The target was the 16S rRNA (guanine(966)-N(2))-methyltransferase RsmD from Bacteroidota.

Target sequence: MRIIGGFHKKRQITLPSKIDISPTTDFAKEALFNILRYYTDFIDIDVLDLFSGTGNLSYEFASRGAKNVIAIEKDEFWYKFILQNIEKIKLQSISVYQVDAFQYIANSYDRFDIIFADPPYNIENIEKIPDLIFDNKLLNDEGLLIIEHSAKISFQNHPRLIDHRAYGKVNFSFFQ

Starting minibinder sequence: MVEIITKEEAKKLFEEAKKKYPKIEKYEYGNNLFVVYSDDEERVIMFVREEDGKIYLNVEFDKKVNGKWKQVGDKDYLVE

Here is the predicted structure of the unmutated complex.
């Protein structure tokens, strides 16, 4: 996978040959960041990456000038993978924590300009994420929550939904 | 594609941006520096990093559209 913009533009991040997660493709990531420019600036913002996985989105936000990026990943292998890449690439605006994302949401006092969530498609609590984020007041004024999900999940009845985009099998829902 | 430029050419890019834009903001996160040159309608972001003795410069060009910054181009340089 590749960093698309900013400090580390075109930097390759080598994935293990056999992985149990599906990272956002370079194409879908480019499309997402083109859309995000309509809603926010990337310079000097606070970002939360709740189900960071490979760290794909965390690296991109940091490369584009985010002030702080908090990456949450409960799996020990992927936590260590992100930590190693932060040190190797010198992405010093990223902090990675090995903790359950729902536990982080419940206990955090921080506020963010962008919250990104790419939960495993088989997790049962995906539909609760927007309510948990807003009830715990994790977004700054005009902050944006983005959830990556499959077509099997719909947020069409959620009162905070402001946009939805599909790129093949990948769906992004935007909440404000 | 990475265009190779000299240190003098890179300095000229910064000098031209400094002359054109009244607002200058510097950000430093660890060893990485970027500088934002802007007015009310346009901005140029200079992302500077050093890796393995090489200096990489990405220059982003943005315009304000409906109150938000939109990228309209960029240039990627290796400074030698």
């Amino acid at each position: 996978m590749r960093i698309i913009g900013g400090f580390h533009k075109k930097r390759q991040i080598t994935l293990p040959s056999k992985i149990d997660i599906s990272p956002t493709t370079d194409f879908a990531k480019e499309a997402l960041f083109n859309i995000l420019r309509y809603y926010t600036d990337f310079i000097d913002i606070d970002v939360l990456d709740l189900f960071s996985g490979t760290g794909n989105l965390s690296y991109e936000f940091a490369s584009r000038g985010a002030k702080n990026v908090i990456a949450i990943e409960k799996d020990e292998f992927w936590y260590k993978f992100i930590l190693q890449n932060i040190e190797k690439i010198k992405l010093q605006s990223i902090s990675v924590y090995q903790v359950d994302a729902f536990q982080y949401i419940a206990n955090s006092y921080d506020r963010f300009d962008i919250i990104f969530a790419d939960p495993p498609y088989n997790i049962e609590n995906i539909e609760k994420i927007p309510d948990l984020i807003f009830d715990n007041k994790l977004l700054n004024d005009e902050g944006l929550l983005i959830i990556e999900h499959s077509a099997k999940i719909s947020f069409q009845n959620h009162p905070r939904l402001i946009d939805h985009r599909a790129y093949g099998k990948v769906n992004f829902s935007f909440f404000q | 594609m990475v265009e190779i430029i000299t240190k003098e050419e890179a300095k000229k890019l910064f000098e031209e941006a400094k002359k054109k834009y009244p607002k200058i903001e510097k950000y430093e996160y660890g060893n990485n520096l970027f500088v934002v040159y802007s007015d009310d309608e346009e901005r140029v972001i200079m992302f500077v990093r050093e890796e393995d003795g090489k200096i990489y410069l990405n220059v982003e060009f943005d315009k304000k559209v409906n109150g938000k910054w939109k990228q309209v181009g960029d240039k990627d340089y290796l400074v030698e």

Every structure and effect reported here was computed, and none was measured.

Consider first Y27F, a change in the binder's second strand. Relative to the starting design, which served as the template, predicted affinity was lowered. Y27 had rested against I43 and D44 in a target loop, whereas the mutant could not be placed on the target with confidence. Phenylalanine keeps the ring and removes only the hydroxyl, so that polar tip seemed to matter. It had no evident hydrogen-bond partner on the target, however, and the contacts left its role unexplained.

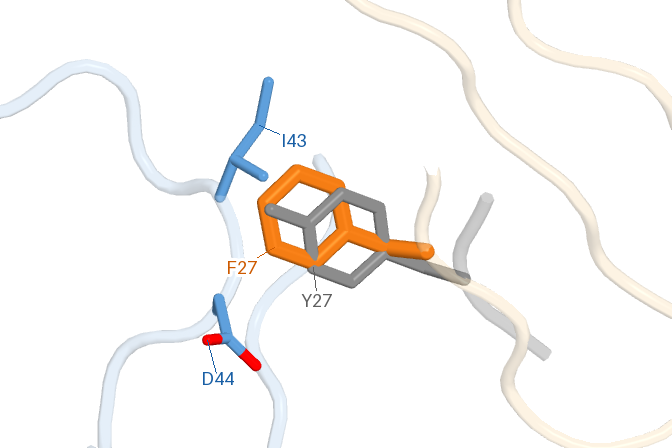
Y27F beside target I43 and D44, with the old side chain in gray, the new one in orange and target residues in blue. The close-ups each come from a single predicted structure, whose polar contacts are dashed; some don't hold up in repeat predictions, and the text doesn't count them.

The I45E mutant's computed affinity for the target decreased sharply. In the template, I45 on the binder's fourth strand made a nonpolar contact with target I43; with glutamate there, no reliable complex emerged. A carboxylate pays heavily to shed its water against a hydrocarbon side chain, and the acidic target residues D41 and D44 in the same loop may have made it less welcome still.

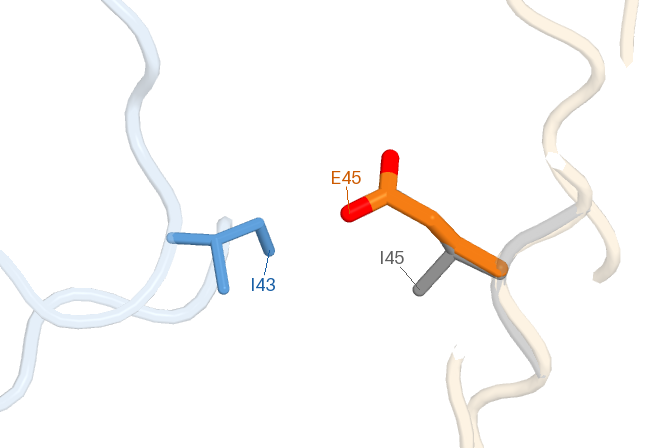
I45E and target I43, with the mutant laid onto the template's pose.

When Y29R, in the second strand, was assessed, the mutant was predicted to bind about as strongly as the template. The tyrosine had hydrogen-bonded to target D44 and leaned on K67. Arginine kept the K67 contact, formed a salt bridge with D44 and added hydrogen bonds to the target backbone at G65 and A66. Elsewhere, binder E51 met target K10, but binder N31 lost its backbone hydrogen bond with target Q92, and binder R49 lost both its bond to the backbone of target F7 and its contact with H8. Gains and losses may have cancelled, and Y29 was retained.

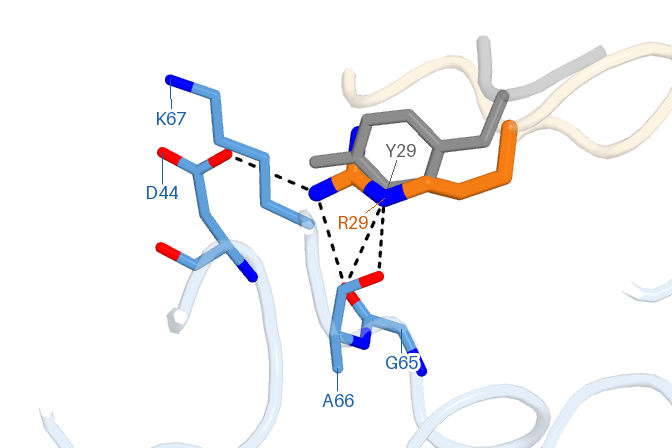
Y29R with target D44, G65, A66 and K67.

The V48I mutant's modelled grip on the target was no tighter or looser than before. Valine at this fourth-strand position only grazed target F7, and isoleucine did the same. Side chains alternate between the faces of a strand, and the binder's F47 and R49 both faced the target, so residue 48 probably pointed the other way. An extra methylene was evidently tolerated there, but the template kept its valine.

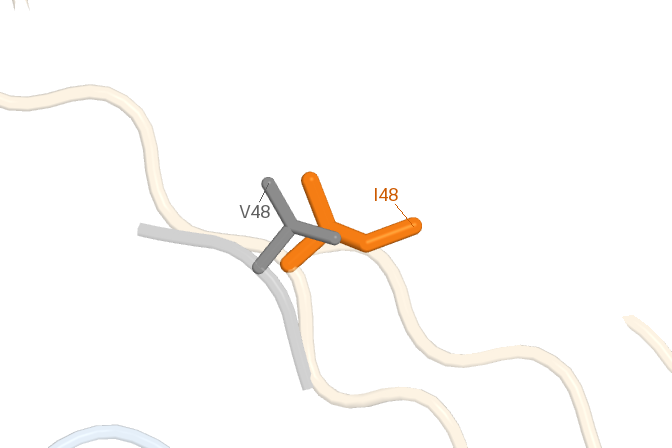
V48I, with no target residue near enough to be drawn.

With K68P in the sixth strand, interaction with the target was predicted to be disfavoured. The lysine had lain against target Y38 and Y39, a pairing that suits its long aliphatic stem, and the mutant's position on the target was uncertain. Proline lacks that reach and also removes a backbone NH that a strand may need. Either lost packing or a distorted strand could have been responsible.

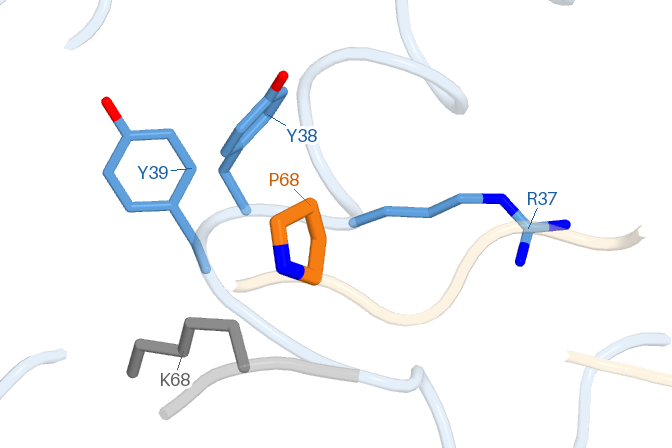
K68P with target R37, Y38 and Y39.

With D76E, also in the sixth strand, the binder appeared in the model to hold the target just as tightly. Aspartate had formed a salt bridge with target K10, and the longer glutamate paired with K9 instead. Binder N32 gained a hydrogen bond to target H8, while binder F34 and E51 came against target R64 and K10, respectively. The N31 bond to target Q92 was lost, as were the R49 bond to target F7 and its contact with H8. Exchanging one lysine partner for another brought no net benefit, and the change was dropped.

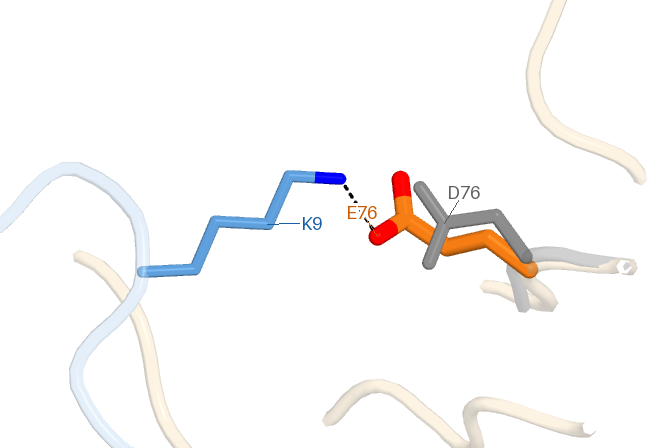
D76E and target K9, with the template binder laid onto the mutant's pose.

Consider next N32R, in the third strand. The binder's predicted affinity was neither appreciably raised nor lowered. Like asparagine, arginine touched target F7, and its greater length allowed hydrogen bonds to target S93 and the backbone of A62. Binder Y29 and F34 picked up contacts with target G65 and R64, respectively, while the same N31 and R49 interactions fell away again. New hydrogen bonds often do little more than replace bonds to water, which may be why these earned nothing overall. N32 stayed.

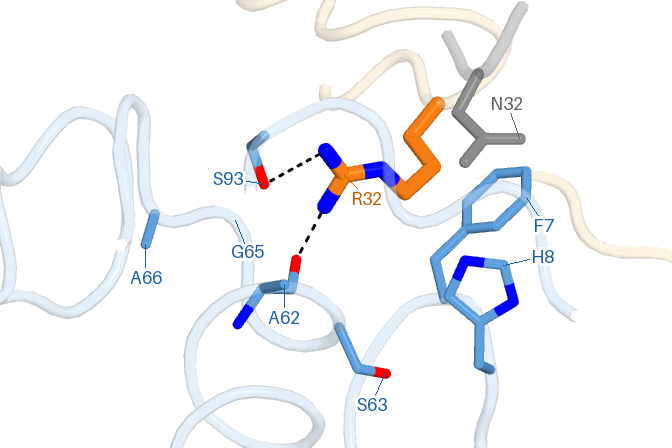
N32R among target F7, H8, A62, S63, G65, A66 and S93.

The D76N mutant's computed affinity for the target increased. The neutral amide gave up the salt bridge with target K10 and settled against K9. Binder N58 gained a hydrogen bond to the backbone of target G6, and although N31 lost its bond to target Q92, R49 kept its contacts. Since either acid at position 76 had formed a salt bridge and neither matched asparagine, a charge there seemed dispensable. Removing it may have eased crowding of negative charge with the binder's nearby D74 and let the sheet sit better against the target loop. This mutant became the template.

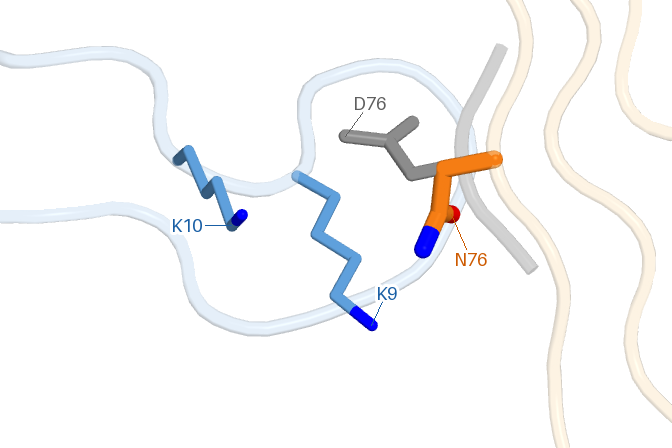
D76N beside target K9 and K10.

When R49M was assessed on this new template, the mutant was predicted to bind far less strongly. From the fourth strand, arginine had covered target F7 and H8 and donated a hydrogen bond to the F7 backbone. Methionine gave no dependable binding arrangement. It removed a possible repulsion from target R11 and remained long and flexible, but its side chain could not donate a hydrogen bond. The guanidinium group was therefore probably worth much more than the cost of a neighbouring positive charge.

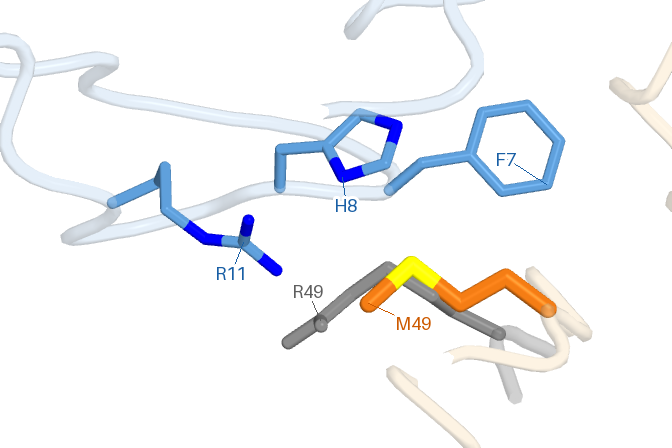
R49M with target F7, H8 and R11.

The D74N mutant's modelled grip on the target was much looser than before. D74, in the sixth strand, had formed a salt bridge with target K9, and without it the binder could not be reliably positioned. Asparagine is almost the same size as aspartate, which pointed to charge as the missing property. The same change had helped two residues along, but D74 may now have been the principal counter-charge for K9.

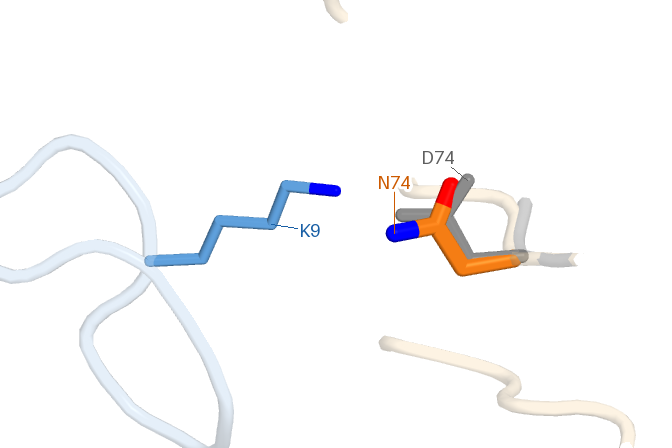
D74N and target K9, with the mutant superposed on the template's pose.

With N32M, the predicted interaction with the target was essentially unaffected. Methionine preserved the contact with target F7 and extended to L91. Binder Y29 also touched target A66, and binder N31 recovered its backbone hydrogen bond with target Q92. Position 32 had now accepted an amide, a cation and a nonpolar chain with similar results, suggesting that it needed no particular chemistry to lie against F7. The template was unchanged.

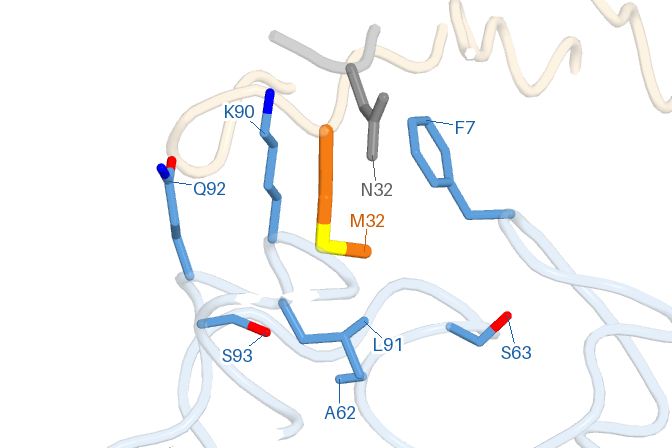
N32M among target F7, A62, S63, K90, L91, Q92 and S93.

With K68Y, the binder appeared in the model to hold the target less tightly. Tyrosine touched target Y38 but, unlike lysine, not Y39. The N31 bond to target Q92 returned, yet binder I45 parted from target I43 and binder N76 from target K9. These scattered losses suggested that the rigid ring had shifted the binder's seating. Both replacements for K68 had sacrificed a flexible chain and a positive charge, and the results did not distinguish which mattered more.

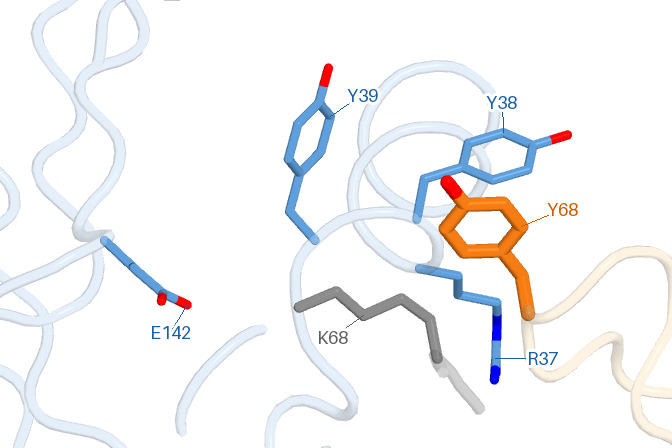
K68Y with target R37, Y38, Y39 and E142.

Consider F34N, in the third strand. Relative to the template, predicted affinity was raised. Phenylalanine had touched target F7, I43 and G65, whereas the smaller asparagine touched only F7. Binder K68 also lost its contact with target Y39, so that contact was apparently not essential. The one addition was a hydrogen bond from binder Y29 to the backbone of target G65. Removing the bulky ring may have given Y29 access to that backbone, although the contacts alone could not establish the cause. F34N joined D76N in the template.

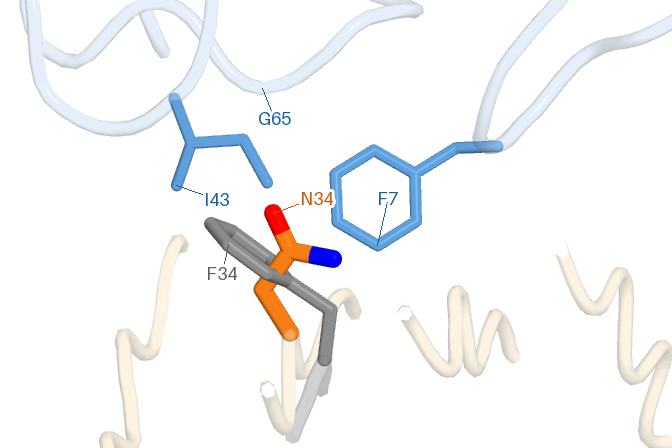
F34N with target F7, I43 and G65.

The I45F mutant's computed affinity for the target increased. Phenylalanine maintained the contact that isoleucine had made with target I43 and spread onto D41. Binder E60 gained a hydrogen bond to the backbone of target G6, while binder Y29 left target K67 and binder R43 lost its salt bridge with target D41. Taken with the glutamate result, this suggested that position 45 needed a nonpolar surface and had room for a broader one, even at the expense of an ion pair. The change was carried forward.

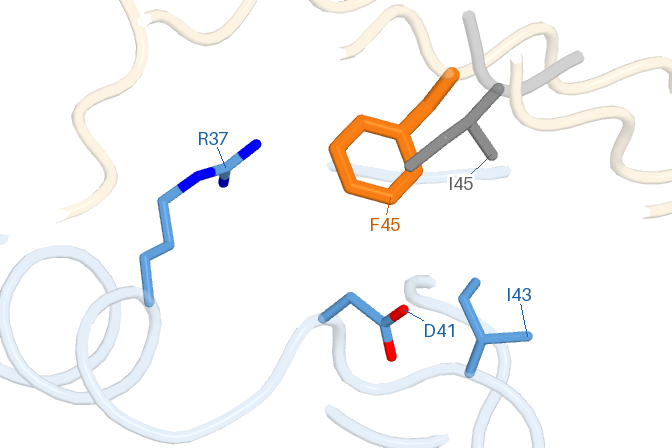
I45F with target R37, D41 and I43.

When V48T was assessed, the mutant was predicted to bind far less strongly than the template. Valine had scarcely touched target F7, yet no trustworthy complex was obtained with threonine, so direct contacts did not explain the loss. Threonine has nearly the shape of valine but replaces a methyl with a hydroxyl. Because isoleucine had been tolerated, a plausible inference was that residue 48 supported the binder's own hydrophobic core and thereby held the fourth strand in place.

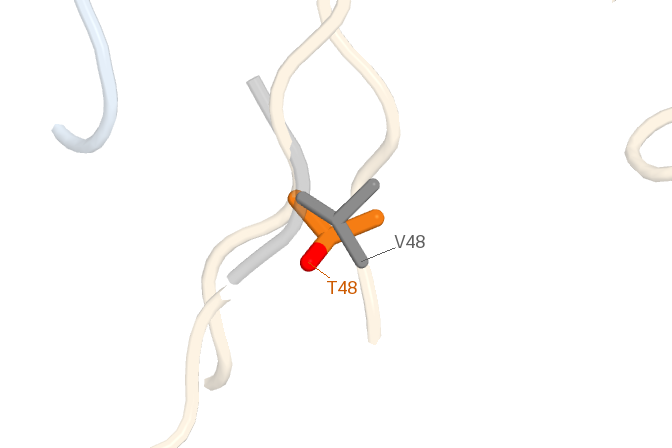
V48T laid onto the template's pose, with no target residue close enough to be shown.

The N58S mutant's modelled grip on the target was much looser than before. In the fifth strand, N58 had hydrogen-bonded to the backbone of target G6 and rested against K9; the serine mutant had no well-defined placement. Serine can also form hydrogen bonds, but it is shorter and may have been unable to reach the backbone or fill the space beside K9. N58 was kept.

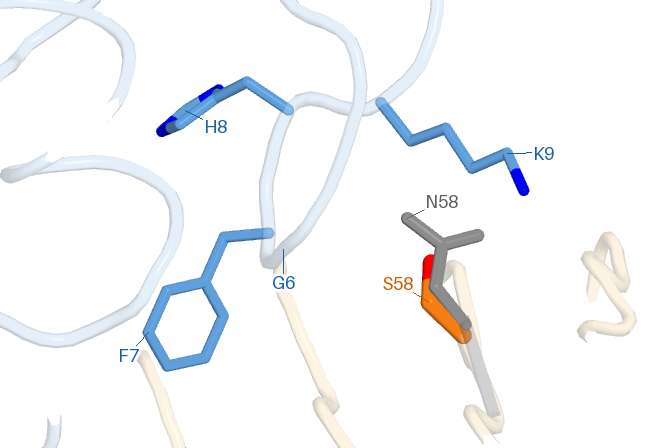
N58S with target G6, F7, H8 and K9, the mutant being overlaid on the template's pose.

The best design thus carried F34N, I45F and D76N. It was predicted to bind far better than the starting design, and its interface was modelled with confidence.

Final sequence: MVEIITKEEAKKLFEEAKKKYPKIEKYEYGNNLNVVYSDDEERVFMFVREEDGKIYLNVEFDKKVNGKWKQVGDKNYLVE

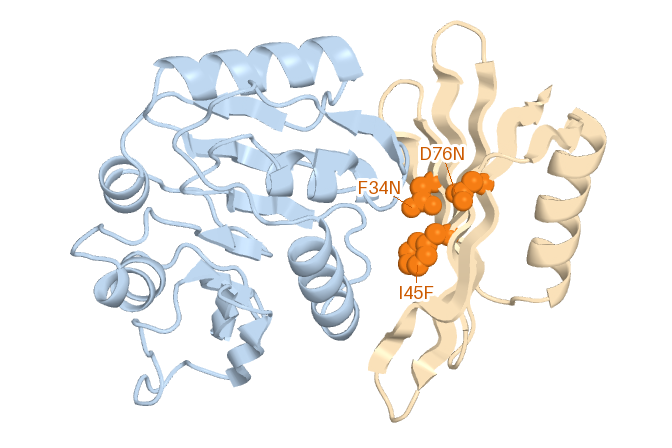
The final complex, with the target in pale blue, the binder in pale orange and the side chains that differ from the start as orange spheres.

The predictions favoured a binder sheet that engaged the target's G6 to R11 stretch through both its backbone and its side chains. Binder R49 and N58 supplied hydrogen bonds to the backbone at F7 and G6, and D74 supplied a negative charge for K9; each replacement tried at these positions was very costly. Neutral asparagine was preferred to an acid at binder position 76. Target F7 was surrounded by binder Y29, N32, N34, F47 and R49, with position 32 permissive and a small amide preferred to phenylalanine at 34. Around target I43, the models favoured phenylalanine at 45 and tyrosine at 27, and against target Y38 they favoured lysine at 68. Binder E51 paired with target R11, and binder E60, D62 and Q71 engaged target R37, though these positions, like F47, were never varied.

The changes to avoid, by the same predictions, were an acid at binder position 45, a polar group at 48, proline or tyrosine at 68, and loss of the hydroxyl at 27, the guanidinium at 49, the amide at 58 or the charge at 74. Longer side chains that added contacts at 29 or 32 brought no predicted gain.